# Antibody variants against acyl carrier protein MmaB

The target is acyl carrier protein MmaB from Mycobacterium marinum: MADPVRQRILLAVCDVLYIDETDLIDGDATDLRDLGLDSVRFVLLMKRLGVDRESELPSRLAENLSIEGWVSELSQSELESPT

The starting antibody Fv, numbered sequentially along each chain, is: VH: QVQLVQSGAEVKKPGASVKVSCKGSGYDFAWYEIHWVRQAPGQRLEWIGEIFPIIRRTKYNQKFKGRVTLTVDISASTAYMELSSLRSEDTAVYYCARVTDDPWEPYDFIWGQGTLVTVSS VL: DVVMTQSPLSLPVTPGEPASISCRSSQSLLDSSGDTDLNWYLQKPGQSPQLLIYGDSNRASGVPDRFSGSGSGTDFTLKISRVEAEDVGVYYCMQLNFRPYTFGQGTKVEIK

Predicted structure:
């Protein structure tokens, strides 16, 4: 059963970086900079993932530039949302 | 207004290192690329490398392989270029530049005032 | 590395007359998206370089419309329709299509 947060991040990353899941040579720990993450792509990903550029979240995401790290940070944000 | 202010002139001996600073103001420093370029006397301009501060993504001209390090201090809105194992051929004016290359802003390429580094015995 | 070759290297001009500077790359400046990243800069005496043209033909903010850029593939041209005294300095082209990014030798424009 796929993690919905992971799926959203994976789809965004693959779409913006023009890659597929087989390009993740270290799995979810793959450094996205090795896959072409740059200034334009990072900003596009923040917009695609609904991350507010003015918040603390971009800096936290930048501490671990991987699907694994972004799942961790964005799962916390999803848990803070009302249900 | 966007402004880049660089550290002052340096005189170094061969084999030493130099660290040039570039303080940005008038914009959100973390979100714009900083490029480094130098010009030796009578020579063409030469691209050294670039850094995108928020994710600390660096790219280097291989000519400087292993001798150049680009870093940032985001809280101080300052970029740094460190060049090690200096040679007399490294005597040049070193520039930082802020580059805007994204689809929602007009393209721009704004240069600092330059920093003279002199390497002599 | 992409070699950028400018001509002429020295360009004496009479104010009010047109000027033209050529920049040639050792390989085509087209990325996979068909974009050309060729910039022109002017370095006035005693100053840092300043952007004139980006993307081969787009004027930077505040640049007078007497400056125009054109070209494709390997051949690029900066034109000044009517040279003014304030236009003196060294003009550089720079390619940003392929790392390392590289500059032309510069063209010194001066009043004759």
């Amino acid at each position: 059963m796929a993690d919905p947060v992971r799926q959203r991040i994976l789809l965004a990353v693959c779409d913006v970086l023009y890659i597929d899941e087989t390009d993740l040579i270290d799995g979810d720990a793959t450094d996205l900079r090795d896959l072409g993450l740059d200034s334009v792509r990072f900003v596009l990903l923040m917009k695609r993932l609904g991350v507010d550029r003015e918040s603390e979240l971009p800096s936290r995401l930048a501490e671990n530039l991987s699907i694994e790290g972004w799942v961790s940070e964005l799962s916390q944000s999803e848990l803070e949302s009302p249900t | 207004q966007v402004q880049l202010v660089q550290s002052g002139a340096e005189v170094k001996k061969p084999g030493a290192s130099v660290k040039v600073s570039c303080k940005g103001s008038g914009y959100d420093f973390a979100w714009y690329e900083i490029h480094w370029v130098r010009q030796a006397p009578g020579q063409r301009l030469e691209w050294i490398g670039e850094i995108f501060p928020i994710i600390r993504r660096t790219k280097y001209n291989q000519k400087f392989k292993g001798r150049v390090t680009l870093t940032v201090d985001i809280s101080a809105s300052t970029a740094y270029m460190e060049l090690s194992s200096l040679r007399s051929e490294d005597t040049a004016v070193y520039y930082c530049a802020r580059v805007t290359d994204d689809p929602w802003e007009p393209y721009d390429f704004i240069w600092g005032q330059g920093t003279l580094v002199t390497v002599s015995s | 590395d992409v070699v950028m070759t400018q001509s002429p290297l020295s360009l004496p001009v009479t104010p009010g007359e047109p000027a033209s500077i050529s920049c040639r790359s050792s390989q085509s400046l087209l990325d996979s998206s068909g974009d050309t990243d060729l910039n022109w800069y002017l370095q006035k005496p005693g100053q840092s370089p300043q952007l004139l043209i980006y993307g081969d033909s787009n004027r930077a903010s505040g640049v007078p419309d007497r400056f125009s850029g054109s070209g494709s593939g390997t051949d690029f041209t900066l034109k000044i329709s009517r040279v003014e005294a304030e236009d003196v300095g060294v003009y550089y082209c720079m390619q940003l299509n392929f790392r390392p990014y590289t500059f032309g030798q510069g063209t010194k424009v001066e009043i004759k």

All structures and mutation effects described here come from computation, not from experiment.

## CDR-H1 and CDR-H2 around target Ser39

In your view, is mutating VH glutamate 33 to glutamine a gain or a loss for binding?

Result: Seemingly a large loss in predicted binding against the starting design, our first reference. VH Glu33 lies against target Ser39 and hydrogen-bonds to it, whereas the glutamine design cannot be placed reliably on the target. The two side chains are almost the same size, so the charged carboxylate may be the better partner for the serine.

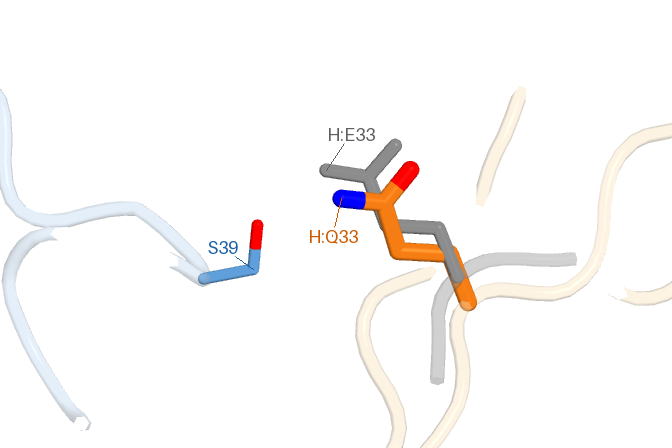
VH glutamate 33 to glutamine is overlaid on the reference pose beside target Ser39, with the old side chain gray, the new one orange and the target blue. Only one of the repeated predictions is pictured each time, with dashes for its possible hydrogen bonds; the description keeps to bonds found in a majority of the models.

Is it fair to say that mutating VH phenylalanine 52 to leucine outperforms the reference?

Result: No; it is predicted to underperform badly. VH Phe52 rests against target Asp38, Ser39 and Phe42, and with leucine no dependable binding arrangement emerges. Leucine is also hydrophobic, which suggests that the ring's size or flat shape matters.

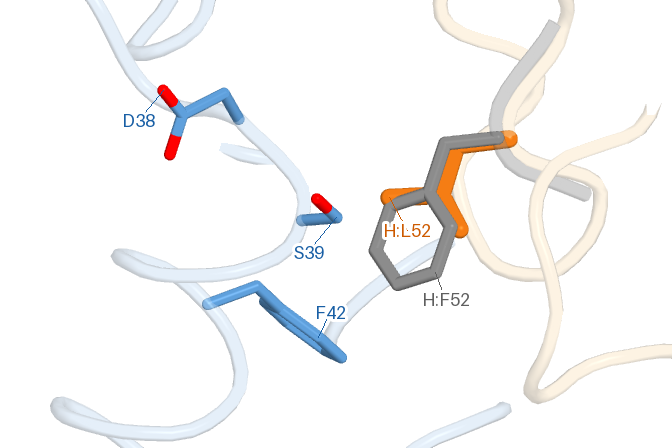
VH phenylalanine 52 to leucine is overlaid on the reference pose with target Asp38, Ser39 and Phe42.

How would binding shift on mutating VH phenylalanine 52 to asparagine?

Result: It is expected to weaken greatly. The antibody's position on the target is again uncertain. A small polar amide is probably a poor substitute for a broad ring next to target Phe42.

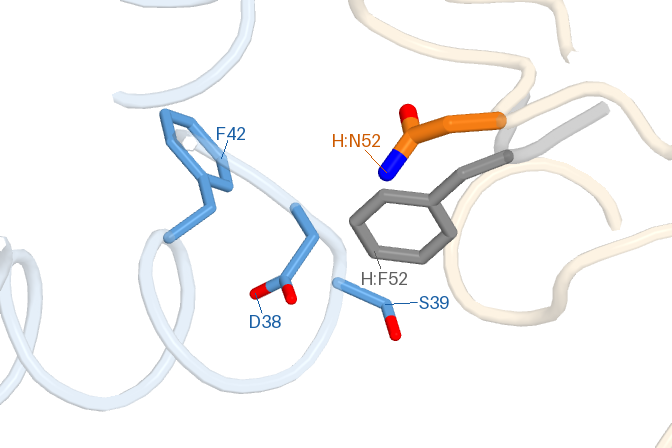
VH phenylalanine 52 to asparagine is overlaid on the reference pose with target Asp38, Ser39 and Phe42.

## CDR-L1

Is binding better after mutating VL aspartate 35 to valine, or not?

Result: It is not; predicted binding is worse. VL Asp35 has no consistent contact with the target, yet the valine design lacks a convincing fit. The contacts do not explain this result.

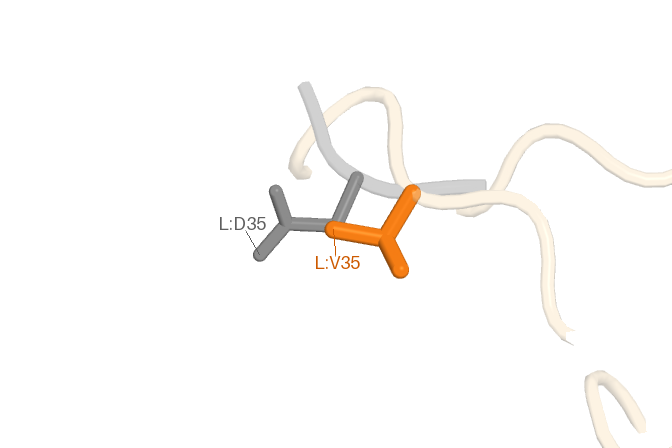
VL aspartate 35 to valine is shown, with no target residue near enough to draw.

## CDR-H2 near target Leu65

Can you order the mutation of VH isoleucine 55 to methionine without worrying about losing binding?

Result: No, modelled binding drops sharply. VH Ile55 nestles among target Leu37, Asp38, Phe42 and Leu65, and its backbone hydrogen-bonds to target Arg33. Methionine yields no trustworthy complex, perhaps because a long, flexible chain fits less well than a compact, branched one.

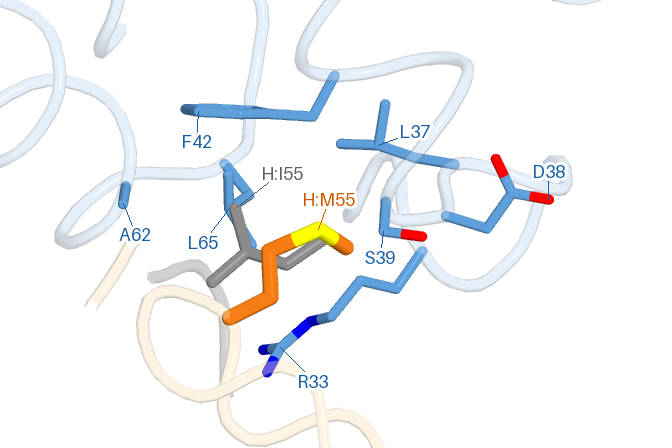
VH isoleucine 55 to methionine is shown among target residues including Arg33, Leu37, Asp38, Phe42 and Leu65.

## CDR-H3 near target Lys47

Would you call mutating VH tryptophan 104 to aspartate a gain or a loss?

Result: Seemingly a gain in predicted binding, and this design becomes the reference. VH Trp104 leans on target Val43 and Lys47, while aspartate forms a salt bridge with that lysine.

Neighbors join in: VH Asp101 gains a hydrogen bond to target Ser39, and VH Asp102 gains contact with target Val43 and its own salt bridge to Lys47. VH Phe52 loses touch with target Asp38. Charge pairing and a better-seated loop plausibly outweigh the lost aromatic surface.

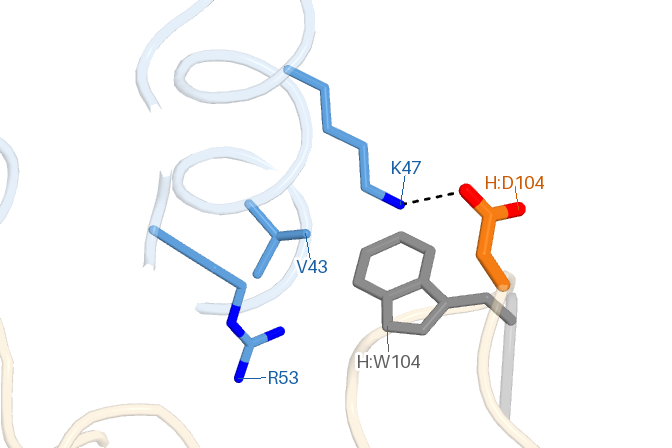
VH tryptophan 104 to aspartate is shown with target Val43, Lys47 and Arg53.

## The aromatic residues of CDR-H1 and CDR-H2

Does mutating VH tryptophan 31 to glycine outperform the reference, which now carries VH Asp104?

Result: No; it is predicted to fall far short. VH Trp31 spans target Phe42, Val43, Met46, Arg53 and Pro58, and the glycine design has no reliable placement. Removing the side chain probably leaves this largely hydrophobic patch uncovered.

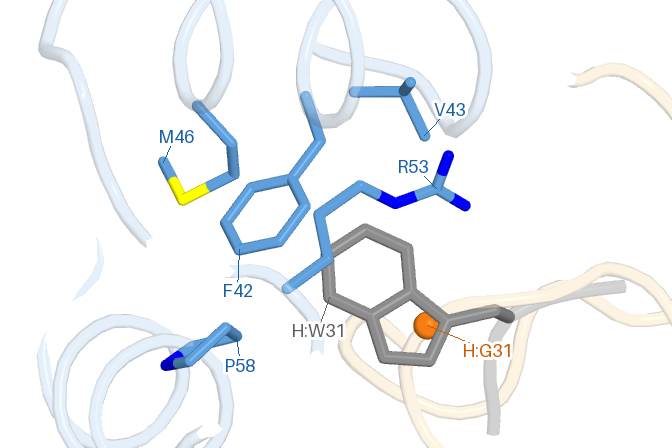
VH tryptophan 31 to glycine is shown with target Phe42, Val43, Met46, Arg53 and Pro58.

How would binding respond to mutating VH phenylalanine 52 to threonine?

Result: It is predicted to weaken severely. In this reference the ring touches target Ser39 and Phe42, but with threonine the binding geometry is unresolved. Like leucine and asparagine, threonine presumably cannot supply the same broad face.

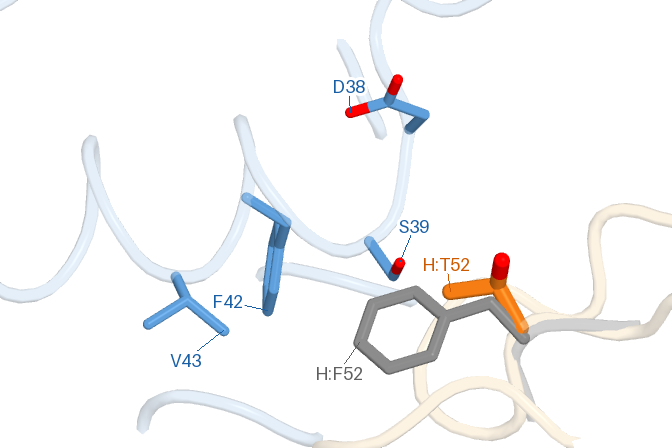
VH phenylalanine 52 to threonine is shown with target Asp38, Ser39, Phe42 and Val43.

Is binding better after mutating VH tyrosine 32 to glutamine, or not?

Result: No, it is computed to be worse. VH Tyr32 only grazes target Arg53, and glutamine makes no lasting contact. Elsewhere, VH Asp102 loses its contact with target Val43 and its salt bridge to Lys47, and VH Glu105 loses a salt bridge to target Arg53. The tyrosine may therefore help hold CDR-H3 in position.

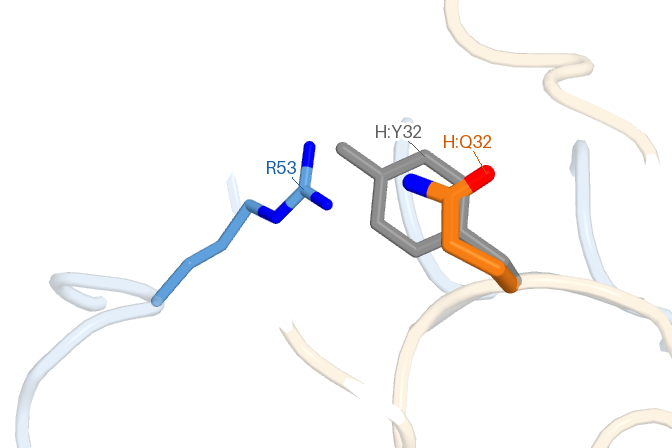
VH tyrosine 32 to glutamine is shown with target Arg53.

Could you mutate VH phenylalanine 52 to glycine without sacrificing binding?

Result: No, binding is expected to drop steeply. Glycine loses the contact with target Phe42 and only brushes Ser39. VH Pro103 gains contact with target Leu44, but VH Ile55 leaves target Leu37, VH Asp102 leaves target Val43, and VH Asp101 loses its hydrogen bond to target Ser39. The missing ring seems to unsettle both CDR-H2 and CDR-H3.

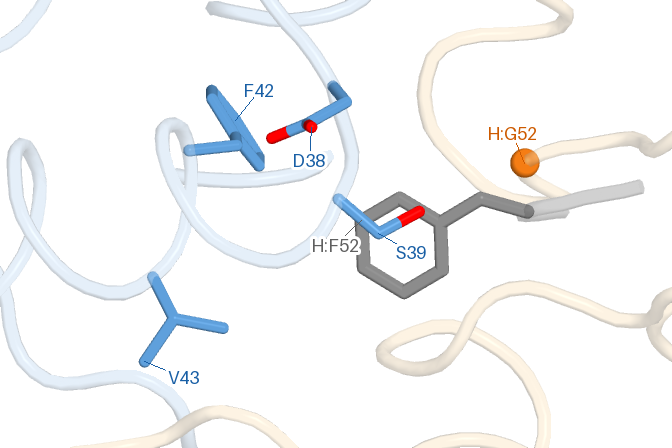
VH phenylalanine 52 to glycine is shown with target Asp38, Ser39, Phe42 and Val43.

## CDR-H3 and CDR-H2 beside target Asp38 and Ser39

Is mutating VH aspartate 101 to valine a gain or a loss, in your view?

Result: Seemingly a large gain in predicted binding, making this the new reference. Valine stays against target Ser39 without the aspartate's hydrogen bond, and VH Pro103 now meets target Leu44. The backbone hydrogen bond from VH Ile55 to target Arg33 disappears, as does the salt bridge from VH Glu105 to target Arg53.

Stripping water from a carboxylate is costly, and the bond to the serine may not have repaid that cost. Valine can plausibly fill the space without the penalty.

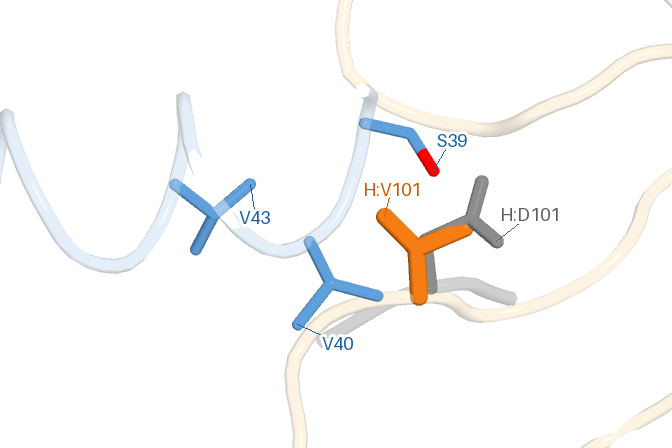
VH aspartate 101 to valine is shown with target Ser39, Val40 and Val43.

Is it fair to say that mutating VH arginine 57 to leucine outperforms this reference?

Result: Yes, it is predicted to bind better, and VH Leu57 joins Val101 and Asp104 in the reference. The arginine touches target Asp38 and hydrogen-bonds to the backbone of target Leu37. Leucine gives up that bond, keeps the Asp38 contact and also rests against target Arg33. A neutral side chain may sit more comfortably beside that positive residue.

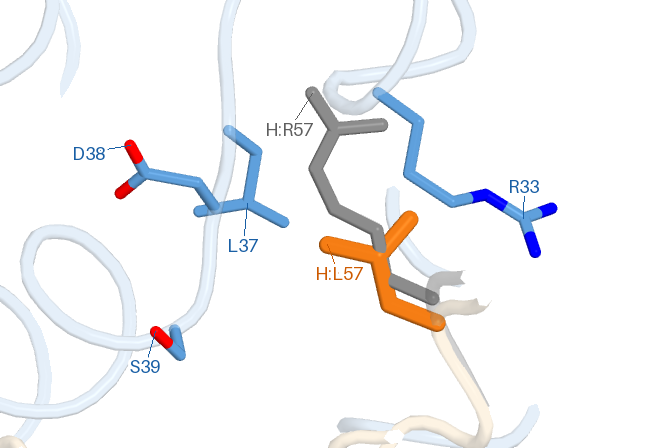
VH arginine 57 to leucine is shown with target Arg33, Leu37, Asp38 and Ser39.

## Along CDR-H1 and CDR-H2

How would binding shift on mutating VH aspartate 28 to serine?

Result: As modelled, it would hardly shift, so the reference stays. VH Asp28 makes only glancing contact with target Arg53, and serine is similarly marginal at target Glu54. Neither appears engaged enough to matter.

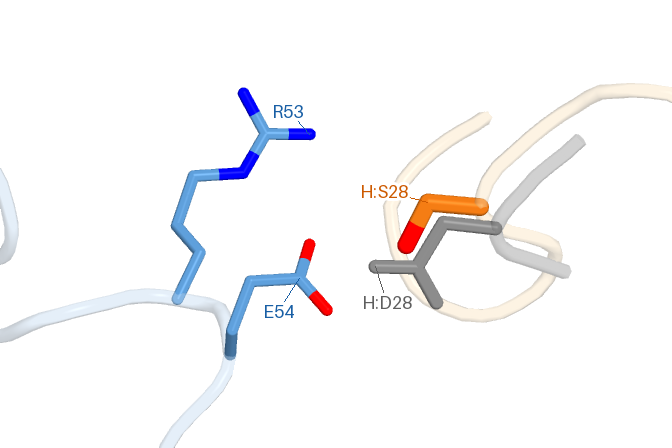
VH aspartate 28 to serine is shown with target Arg53 and Glu54.

Is binding better after mutating VH isoleucine 54 to valine, or not?

Result: Not better; predicted binding is about unchanged, and isoleucine stays. Both side chains touch target Phe42 and Pro58, so isoleucine's extra carbon seems dispensable.

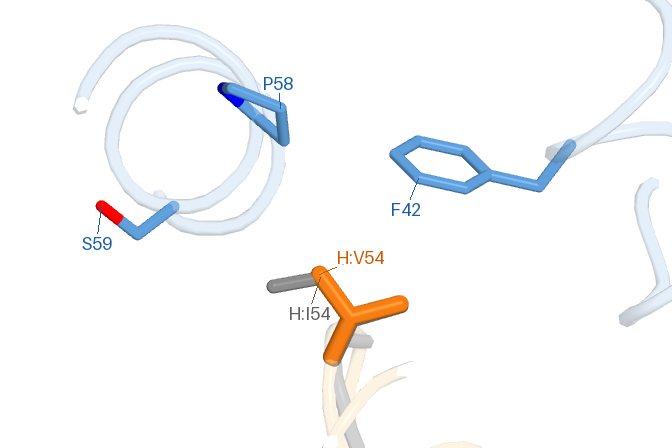
VH isoleucine 54 to valine is shown with target Phe42, Pro58 and Ser59.

Can you order the mutation of VH leucine 57 to lysine without worrying about binding?

Result: No, binding is predicted to drop. Lysine keeps contact with target Arg33 and hydrogen-bonds to the backbone of target Leu37, but loses contact with target Asp38. VH Ile55 gains contacts with target Leu37 and Asp38, apparently without compensating. Both lysine and arginine make the backbone bond yet trail leucine, which suggests that positive charge is unwelcome near target Arg33.

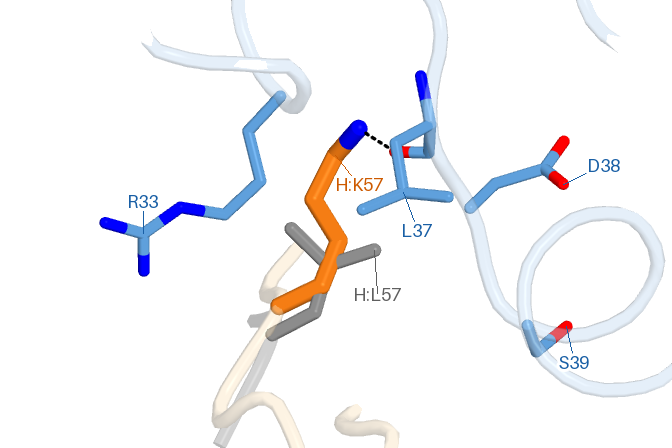
VH leucine 57 to lysine is shown with target Arg33, Leu37, Asp38 and Ser39.

Would you judge mutating VH aspartate 28 to tryptophan a gain or a loss?

Result: Seemingly neither; the prediction is a wash, and the reference stands. Tryptophan lies against target Glu54, whereas aspartate only skims target Arg53. With acidic, small polar and bulky residues performing alike, this position probably contributes little.

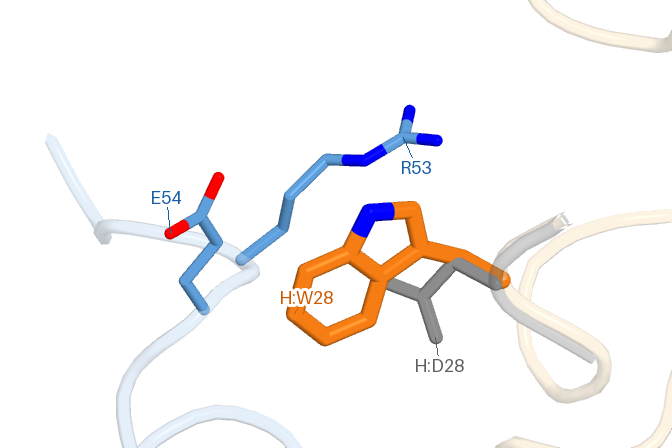
VH aspartate 28 to tryptophan is shown with target Arg53 and Glu54.

## CDR-H3 between target Lys47 and Arg53

Does mutating VH aspartate 102 to phenylalanine outperform the reference?

Result: No; it is predicted to underperform. VH Asp102 touches target Val43 and forms salt bridges with target Lys47 and Arg53. Phenylalanine touches Val43 and Arg53 but cannot form either bridge. VH Asp104 also loses its bridge to target Lys47, and VH Pro103 parts from target Leu44. The carboxylate seems to anchor this stretch of the loop.

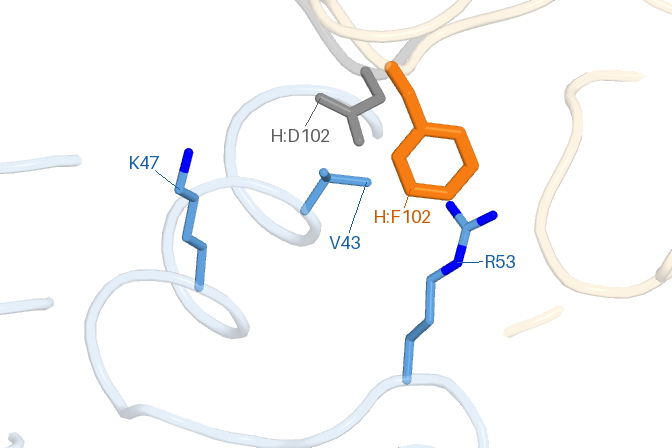
VH aspartate 102 to phenylalanine is shown with target Val43, Lys47 and Arg53.

## The whole interface

The best design carries three VH mutations: tryptophan 104 to aspartate, aspartate 101 to valine and arginine 57 to leucine. It is predicted to bind far better than the start, with a confidently modelled interface.

Its sequence is: VH: QVQLVQSGAEVKKPGASVKVSCKGSGYDFAWYEIHWVRQAPGQRLEWIGEIFPIIRLTKYNQKFKGRVTLTVDISASTAYMELSSLRSEDTAVYYCARVTVDPDEPYDFIWGQGTLVTVSS VL: DVVMTQSPLSLPVTPGEPASISCRSSQSLLDSSGDTDLNWYLQKPGQSPQLLIYGDSNRASGVPDRFSGSGSGTDFTLKISRVEAEDVGVYYCMQLNFRPYTFGQGTKVEIK

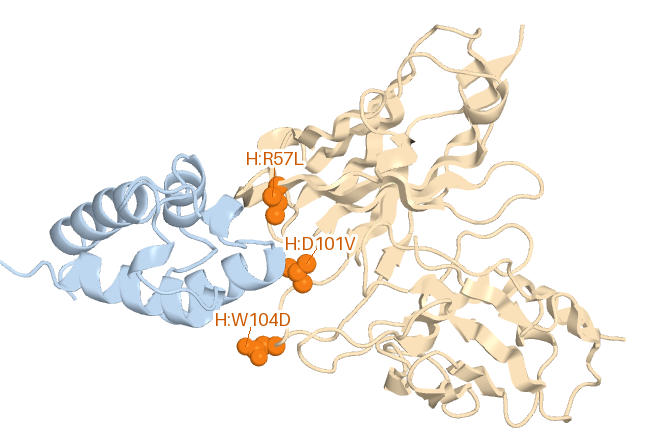
The final complex is shown with the target pale blue, the binder pale orange and the side chains that differ from the start as orange spheres.

What does MmaB want from a binder? The predictions favor an interface carried by VH, with hydrophobic cover around target Phe42. That means aromatic rings at VH Trp31 and Phe52, isoleucine at VH 55, and isoleucine or valine at VH 54. At target Ser39, they favor a hydrogen bond from VH Glu33 alongside nonpolar VH Val101. They also favor acidic VH Asp102 and Asp104 facing the basic patch of target Lys47 and Arg53, with VH Pro103 against target Leu44, and neutral VH Leu57 beside target Arg33.

The predictions argue against smaller, nonaromatic residues at VH 52, glycine at VH 31, glutamine at VH 33 and methionine at VH 55. They also disfavor positive charge at VH 57, aspartate at VH 101, and aromatic bulk in place of the acids at VH 102 and 104. VH 28 appears tolerant, but little direct contact does not guarantee freedom to mutate: the predictions favor keeping both VH Tyr32 and VL Asp35.